# A small helical binder against a DUF3106 protein

Our target is a DUF3106 domain-containing protein from the Telluria group of bacteria. Its site combines a helical stretch, bearing aromatic and acidic side chains, with a proline-rich loop.

Here is the target: MRYAVLITMMALGCACQLPAQGSQTAAPAARHNSQVKKPMSKQYEQIIAQLALFQKKQDLPALSQAISLAAALPNDASAVAPSALLTDKLSAWLAIFGALDSEIAPDFNPEALPQMTVIPPPESGLPAGASPDSIKDPAVRKKYEEALSANKLSTQRFNYQFKLAEQAERAEAEAEDFIATAWLPDPALTAALKARLGKAKLVPARRTKLQEFINAAKGS

And here is our starting binder, 63 residues long: MISKRLVRNALDAFSAEEIEGSVGAVDAARDMLKFFEDLYKQNPDPDLKERIEKLKEFLKKNE

In silico complex, binder last:
Amino acid sequence: MRYAVLITMMALGCACQLPAQGSQTAAPAARHNSQVKKPMSKQYEQIIAQLALFQKKQDLPALSQAISLAAALPNDASAVAPSALLTDKLSAWLAIFGALDSEIAPDFNPEALPQMTVIPPPESGLPAGASPDSIKDPAVRKKYEEALSANKLSTQRFNYQFKLAEQAERAEAEAEDFIATAWLPDPALTAALKARLGKAKLVPARRTKLQEFINAAKGS
Amino acid sequence: MISKRLVRNALDAFSAEEIEGSVGAVDAARDMLKFFEDLYKQNPDPDLKERIEKLKEFLKKNE
């Protein structure tokens, strides 16, 4: 509910131009009038569902699918005002960054990521790949098993964080291309974009990075 | 395609010496070899190739 309400409010802010035309004659009860759905809301809902699966289960394929779906949303490069298409695609990228940034360490650079630790054996002299079953002392075997599990966990954590970083770079490239192509060529769209970024629920580092991209692209 | 910055981060996070000296080094080397080979397909960086060859040599000696 809270997650869906935030995304709905962002979409409704941009879609207020559409509902005012059609809803005044239809439904006084307004009980959740899902009969008046825009064509693009289904693709947006699918993106949000994939992001929810990613956040709940750390499902990297779901994150990758959400990015692919967002990149495939229609791009209205000829618009002179924020259209539903531009608004929906921007909202999708903002949702993707929100999900990514909740899983990535707060300081996204190599020096801030925890170094993956490869724990040395509890006892020196064991051959590489020694089986725990070859260790006769139960206390020594237990410590060795714990070190083996810790090393596997560290490797799994590194692989996960690295895949998140890979997806973040991909999402950044796609979103920046979309912004540069569809928003920045028009001054009124650029102003609307800046206003939306100022109101978006973003980690401060993410907002700063997007603002720096916009400033660099306009300053050239 | 993966950036050179991320390739460097991956190489710095685990050195071959740390992998080869760890508990379960053969299993770790196998996992990291697959990981680095996938990176090399995306960015054929010479340092990745060097790391891959070192891990392959370790595995040949210790499997």

At the start, the binder's first and third helices gather around target F162, its N-terminus lies by target E169, and a loop reaches toward target Y144. Every structure and outcome we discuss comes from computation, and none has been measured. We compare each mutant with the baseline, meaning the best design so far.

## The binder's central loop

We begin with V to A at position 23, and there is reason to expect that it makes binding much weaker. This loop valine rests against target Y144, A147 and L148, while its backbone hydrogen-bonds to N151. With alanine, the binder has no reliable placement, which suggests that the two missing methyl groups supply important hydrophobic packing.

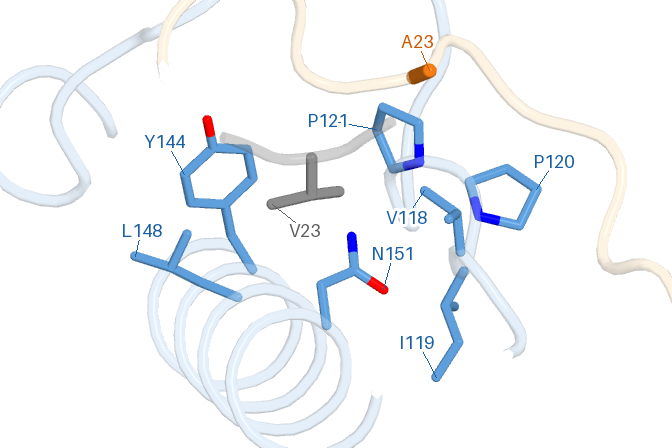
V to A at position 23, overlaid on the baseline pose, with the old side chain gray, the new one orange, and target residues including Y144, L148 and N151 blue. Here and below, any dashes link polar atoms that lie close in one sampled model; the text counts only contacts that most of the models share.

Now take D to N at position 12, F to I at 14 and V to A at 23. In simulations, this mutant is predicted to bind far less favorably than the baseline. Binder D12 has no steady partner and F14 touches target M116, but their replacements cannot be placed with confidence. Alanine 23 alone could explain the loss, so we learn little about its companions.

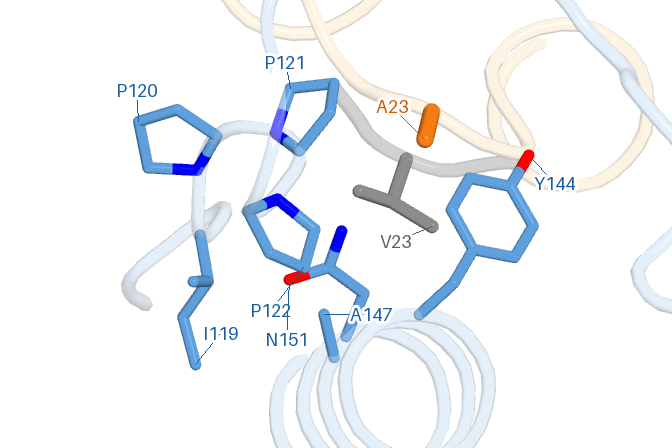
V to A at position 23, overlaid on the baseline pose near target P121, Y144 and A147.

Relative to the baseline, G to K at position 21 seems to favor complex formation in the model. The glycine, in the second helix, makes no lasting contact, and lysine only grazes target V118. That hardly explains the gain, though replacing a flexible glycine may steady the helix. We carry K21 forward.

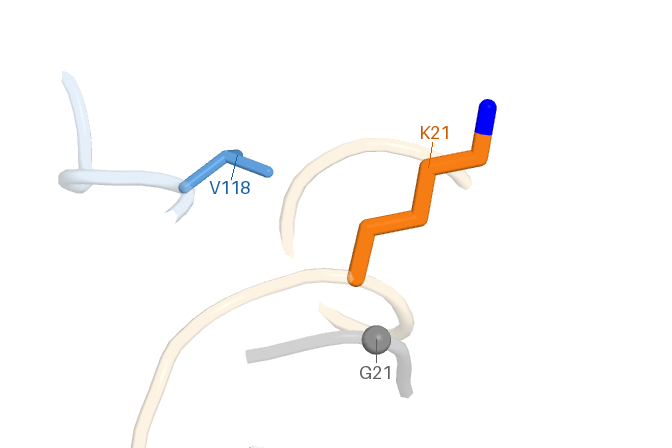
G to K at position 21, beside target V118.

## The N-terminus and the helical face

Should the binder carry I to N at position 2 and R to L at 5, its predicted affinity falls sharply. Binder I2 lies against target F162 and E166, while R5 brushes E169. The mutant's pose is uncertain. We remove both a hydrophobic contact and a positive charge near an acid, and either could matter.

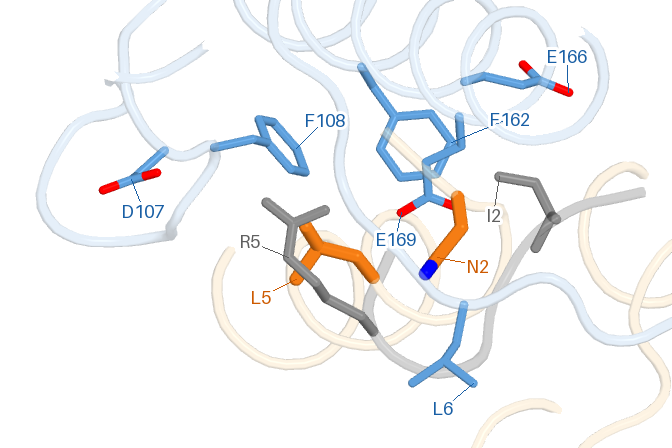
I to N at position 2 and R to L at 5, overlaid on the baseline pose near target F162, E166 and E169.

Next come F to I at position 14, A to I at 28 and L to I at 39, and we can expect much stronger binding. Residue 14 keeps target M116 and trades F158 for V118. In the third helix, residue 28 goes from grazing target M116 to packing against N151, while residue 39 stays on F162. Binder M32 also gains target F158. Branched aliphatic side chains may fit this surface more snugly, but we cannot divide the credit. All three join the baseline.

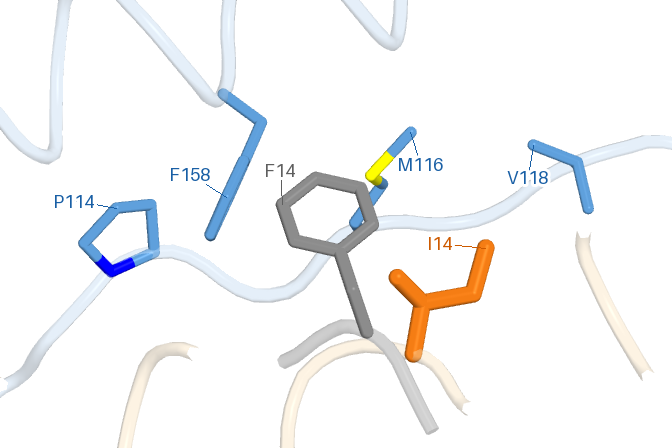
F to I at position 14, with target P114, M116, V118 and F158.

With A to L at position 13, the mutant is computed to bind far less favorably than the baseline. This first-helix alanine sits against target F158, whereas leucine merely skims A112 and L113. Binder N9 loses target L113, although binder V23 gains packing on I119 and P120. The space beside the aromatic ring probably suits only a small side chain.

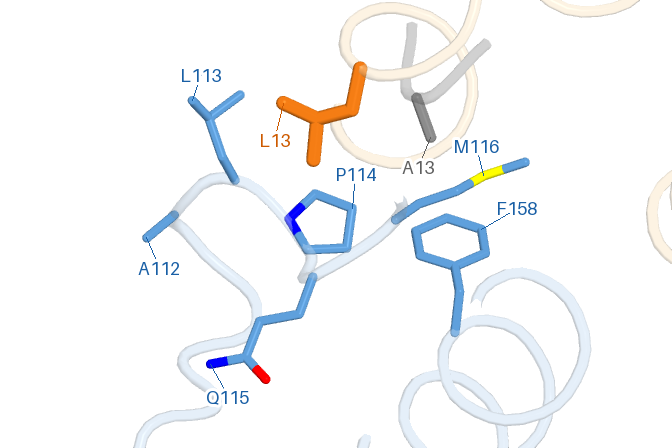
A to L at position 13, near target A112, L113 and F158.

Together, I to F at position 2, R to H at 5 and V to R at 23 seem to strongly disfavor the modelled complex. In the baseline, binder I2 touches target F162, and R5 forms a salt bridge with E169 and a hydrogen bond to the E111 backbone. Binder V23 nestles among target P121, Y144, A147 and L148. The mutant has no trustworthy pose. A charge in that hydrophobic pocket is a plausible culprit, but so is the loss of arginine 5.

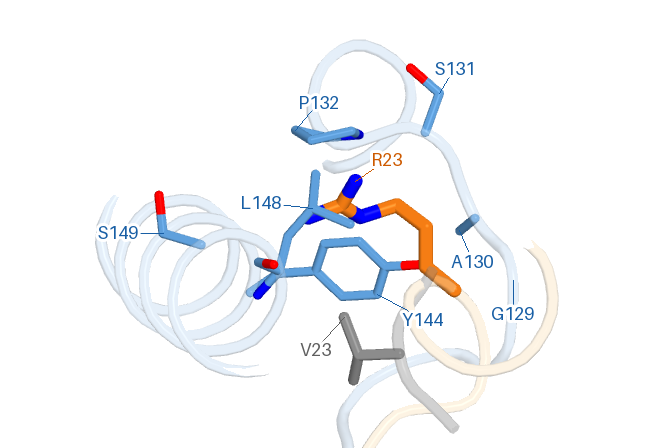
V to R at position 23, overlaid on the baseline pose near target Y144 and L148.

If the binder carries I to Y at position 28, its predicted affinity drops steeply. Isoleucine packs against target N151, while tyrosine meets M116 and T155 instead. Elsewhere, binder S22 loses target V118, binder M32 loses F158, and the V23 backbone loses its hydrogen bond to N151. The bulky ring appears to find contacts at its neighbors' expense.

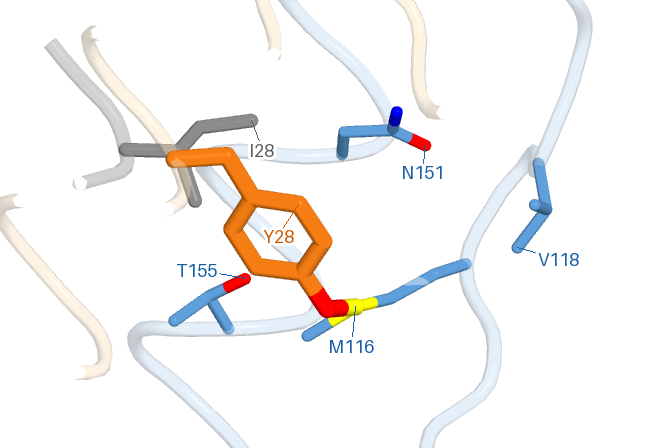
I to Y at position 28, with target M116, V118, N151 and T155.

Consider S to K at position 22, D to E at 31 and M to I at 32, where there is reason to expect much weaker binding. Binder S22 touches target V118, D31 grazes T155 and N159, and M32 spreads across M116, T155 and F158. The new contacts are too uncertain to read. Lysine may crowd the loop, or isoleucine may lack methionine's reach.

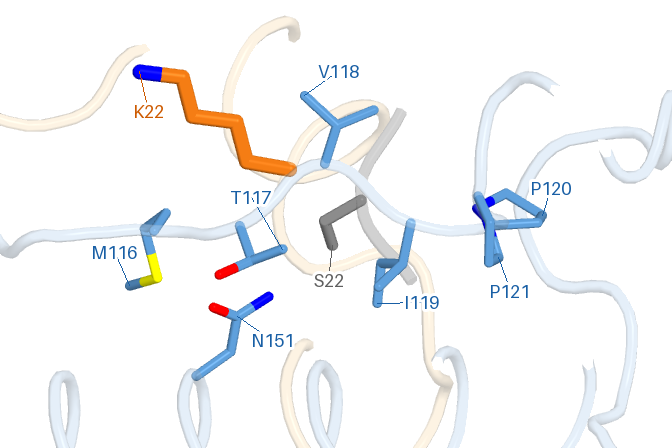
S to K at position 22, near target V118, I119 and N151.

## Around target F162 and E169

In simulations, the mutant with N to V at position 9 is predicted to bind about as favorably as the baseline. Asparagine, in the first helix, touches target L113. Valine adds P114 and F162, but binder M32 slips off target F158. Perhaps these changes cancel, and the baseline stays as it is.

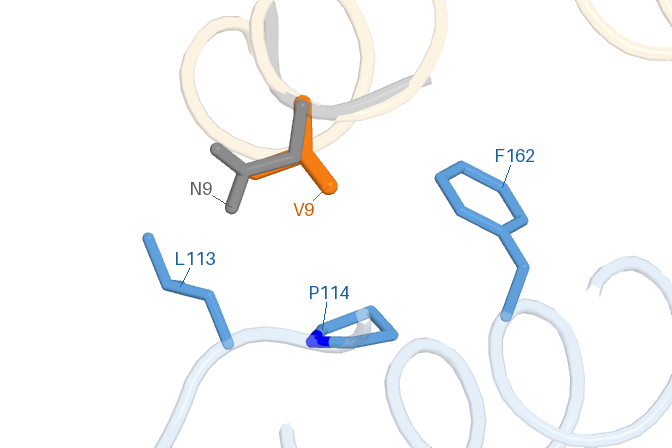
N to V at position 9, with target L113, P114 and F162.

Relative to that baseline, N to W at position 9 with F to L at 35 seems to favor the computed complex. Tryptophan keeps target L113, extends over P114, F158, Q161, F162 and A165, and hydrogen-bonds to the P114 backbone. Residue 35 retains target F158, N159 and F162. Binder V23 also gains packing on target P120, and binder D31 on T155. The indole, with its broad face and NH donor, is the likelier contributor, although no mutant isolates it. We keep both mutations.

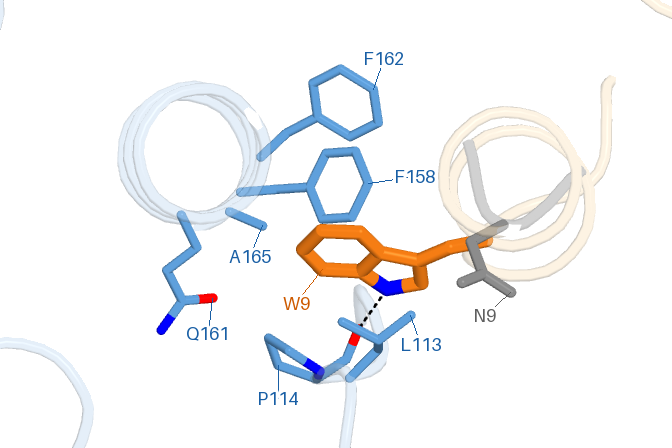
N to W at position 9, among target L113, P114, F158, Q161, F162 and A165.

Should the binder carry R to I at position 5, its expected affinity falls a long way. Arginine pairs with target E169, a salt bridge that isoleucine cannot make, and the mutant finds no dependable pose. This single mutation suggests that the charge matters, which also fits the earlier mutants with leucine or histidine here.

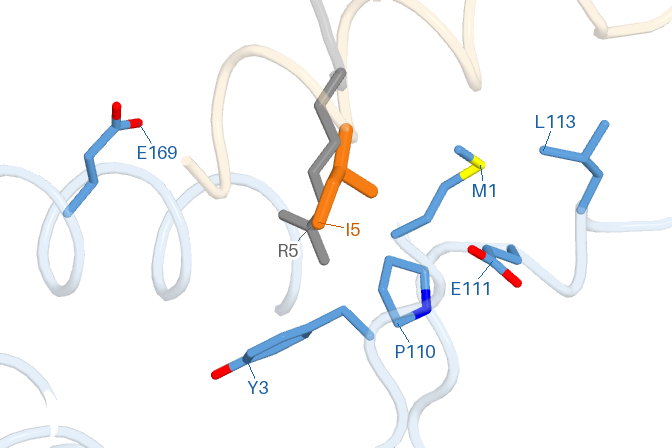
R to I at position 5, near target P110, E111 and E169.

For L to Y at position 6 with A to E at 10, we can expect far weaker binding. Binder L6 lies along target F162, A165, E166 and E169, and binder A10 sits against F162. The mutant's placement is unclear. Tyrosine may be too large, and glutamate would bring a negative charge up to a nonpolar ring.

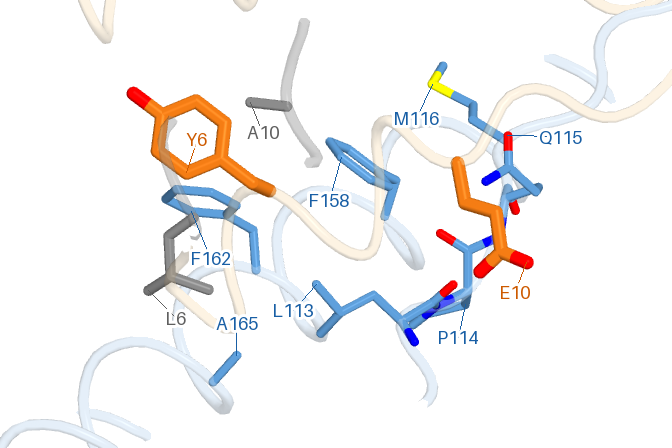
L to Y at position 6 and A to E at 10, overlaid on the baseline pose near target F158, F162 and A165.

With A to M at position 10, L to T at 35 and N to V at 62, the mutant is predicted to bind less favorably than the baseline. Residue 10 stays on target F162, and residue 62, in the fourth helix, loses a faint contact with A128. Residue 35 gives up packing on target F158, N159 and F162 for a hydrogen bond to N159. That looks like a poor exchange beside aromatic rings, though the other mutations may contribute.

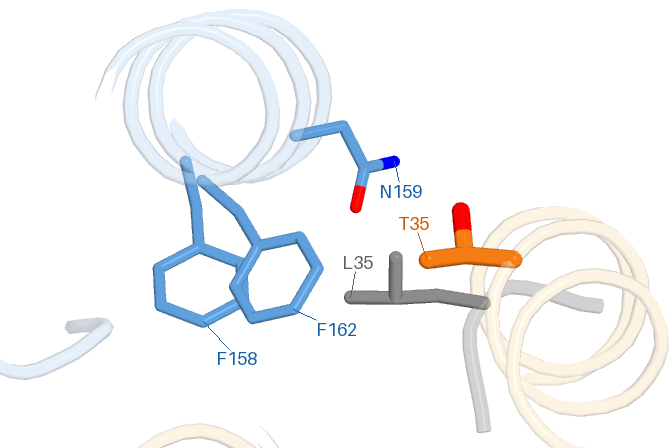
L to T at position 35, with target F158, N159 and F162.

Combining R to I at position 5, L to W at 6 and I to V at 14 seems to strongly disfavor complex formation in the model. Beforehand, binder R5 pairs with target E169, L6 lines the target helix, and I14 touches M116 and V118. Afterward, no pose is convincing. The position 5 mutation is very costly by itself, so we cannot judge the other two.

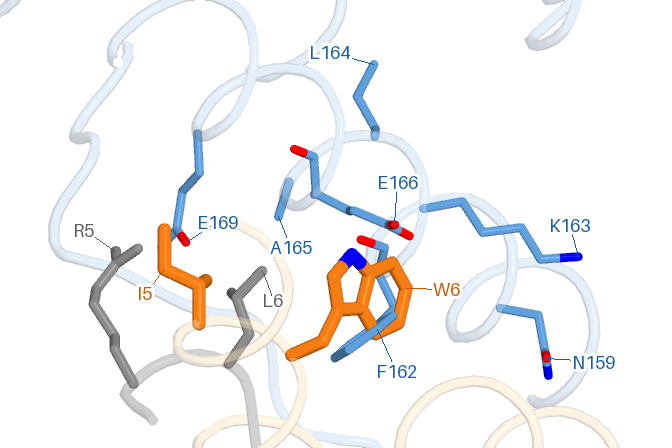
L to W at position 6 and R to I at 5, overlaid on the baseline pose near target F162, E166 and E169.

## The whole interface

The best design in the series differs from the start by W9, I14, K21, I28, L35 and I39. It is predicted to bind far more favorably than the start, with a confidently modelled interface.

Its sequence is: MISKRLVRWALDAISAEEIEKSVGAVDIARDMLKLFEDIYKQNPDPDLKERIEKLKEFLKKNE

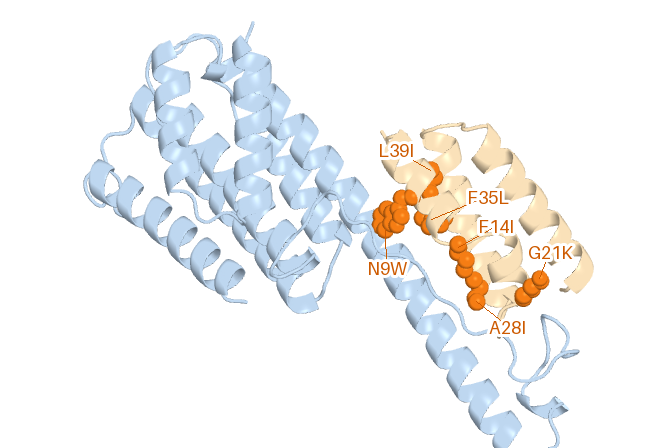
The whole complex, with the target pale blue, the binder pale orange and the side chains that differ from the start as orange spheres.

So what does this target want? The predictions favor hydrophobic cover over target F158 and F162, supplied by binder I2, L6, W9, M32, L35 and I39, with small alanines at 10 and 13. They favor valine at binder position 23, tucked against target Y144, A147 and L148, with its backbone bonded to I119 and N151. They also favor arginine at position 5, opposite target E169, and isoleucines at 14 and 28, although those two are supported only as part of a group. Lysine at 21 helps for reasons the contacts leave open.

The clearest things to avoid in the binder are shrinking V23, removing the charge at 5, enlarging A13 and placing a bulky ring at 28. More tentatively, the predictions discourage polar substitutions where the binder covers the target's phenylalanines.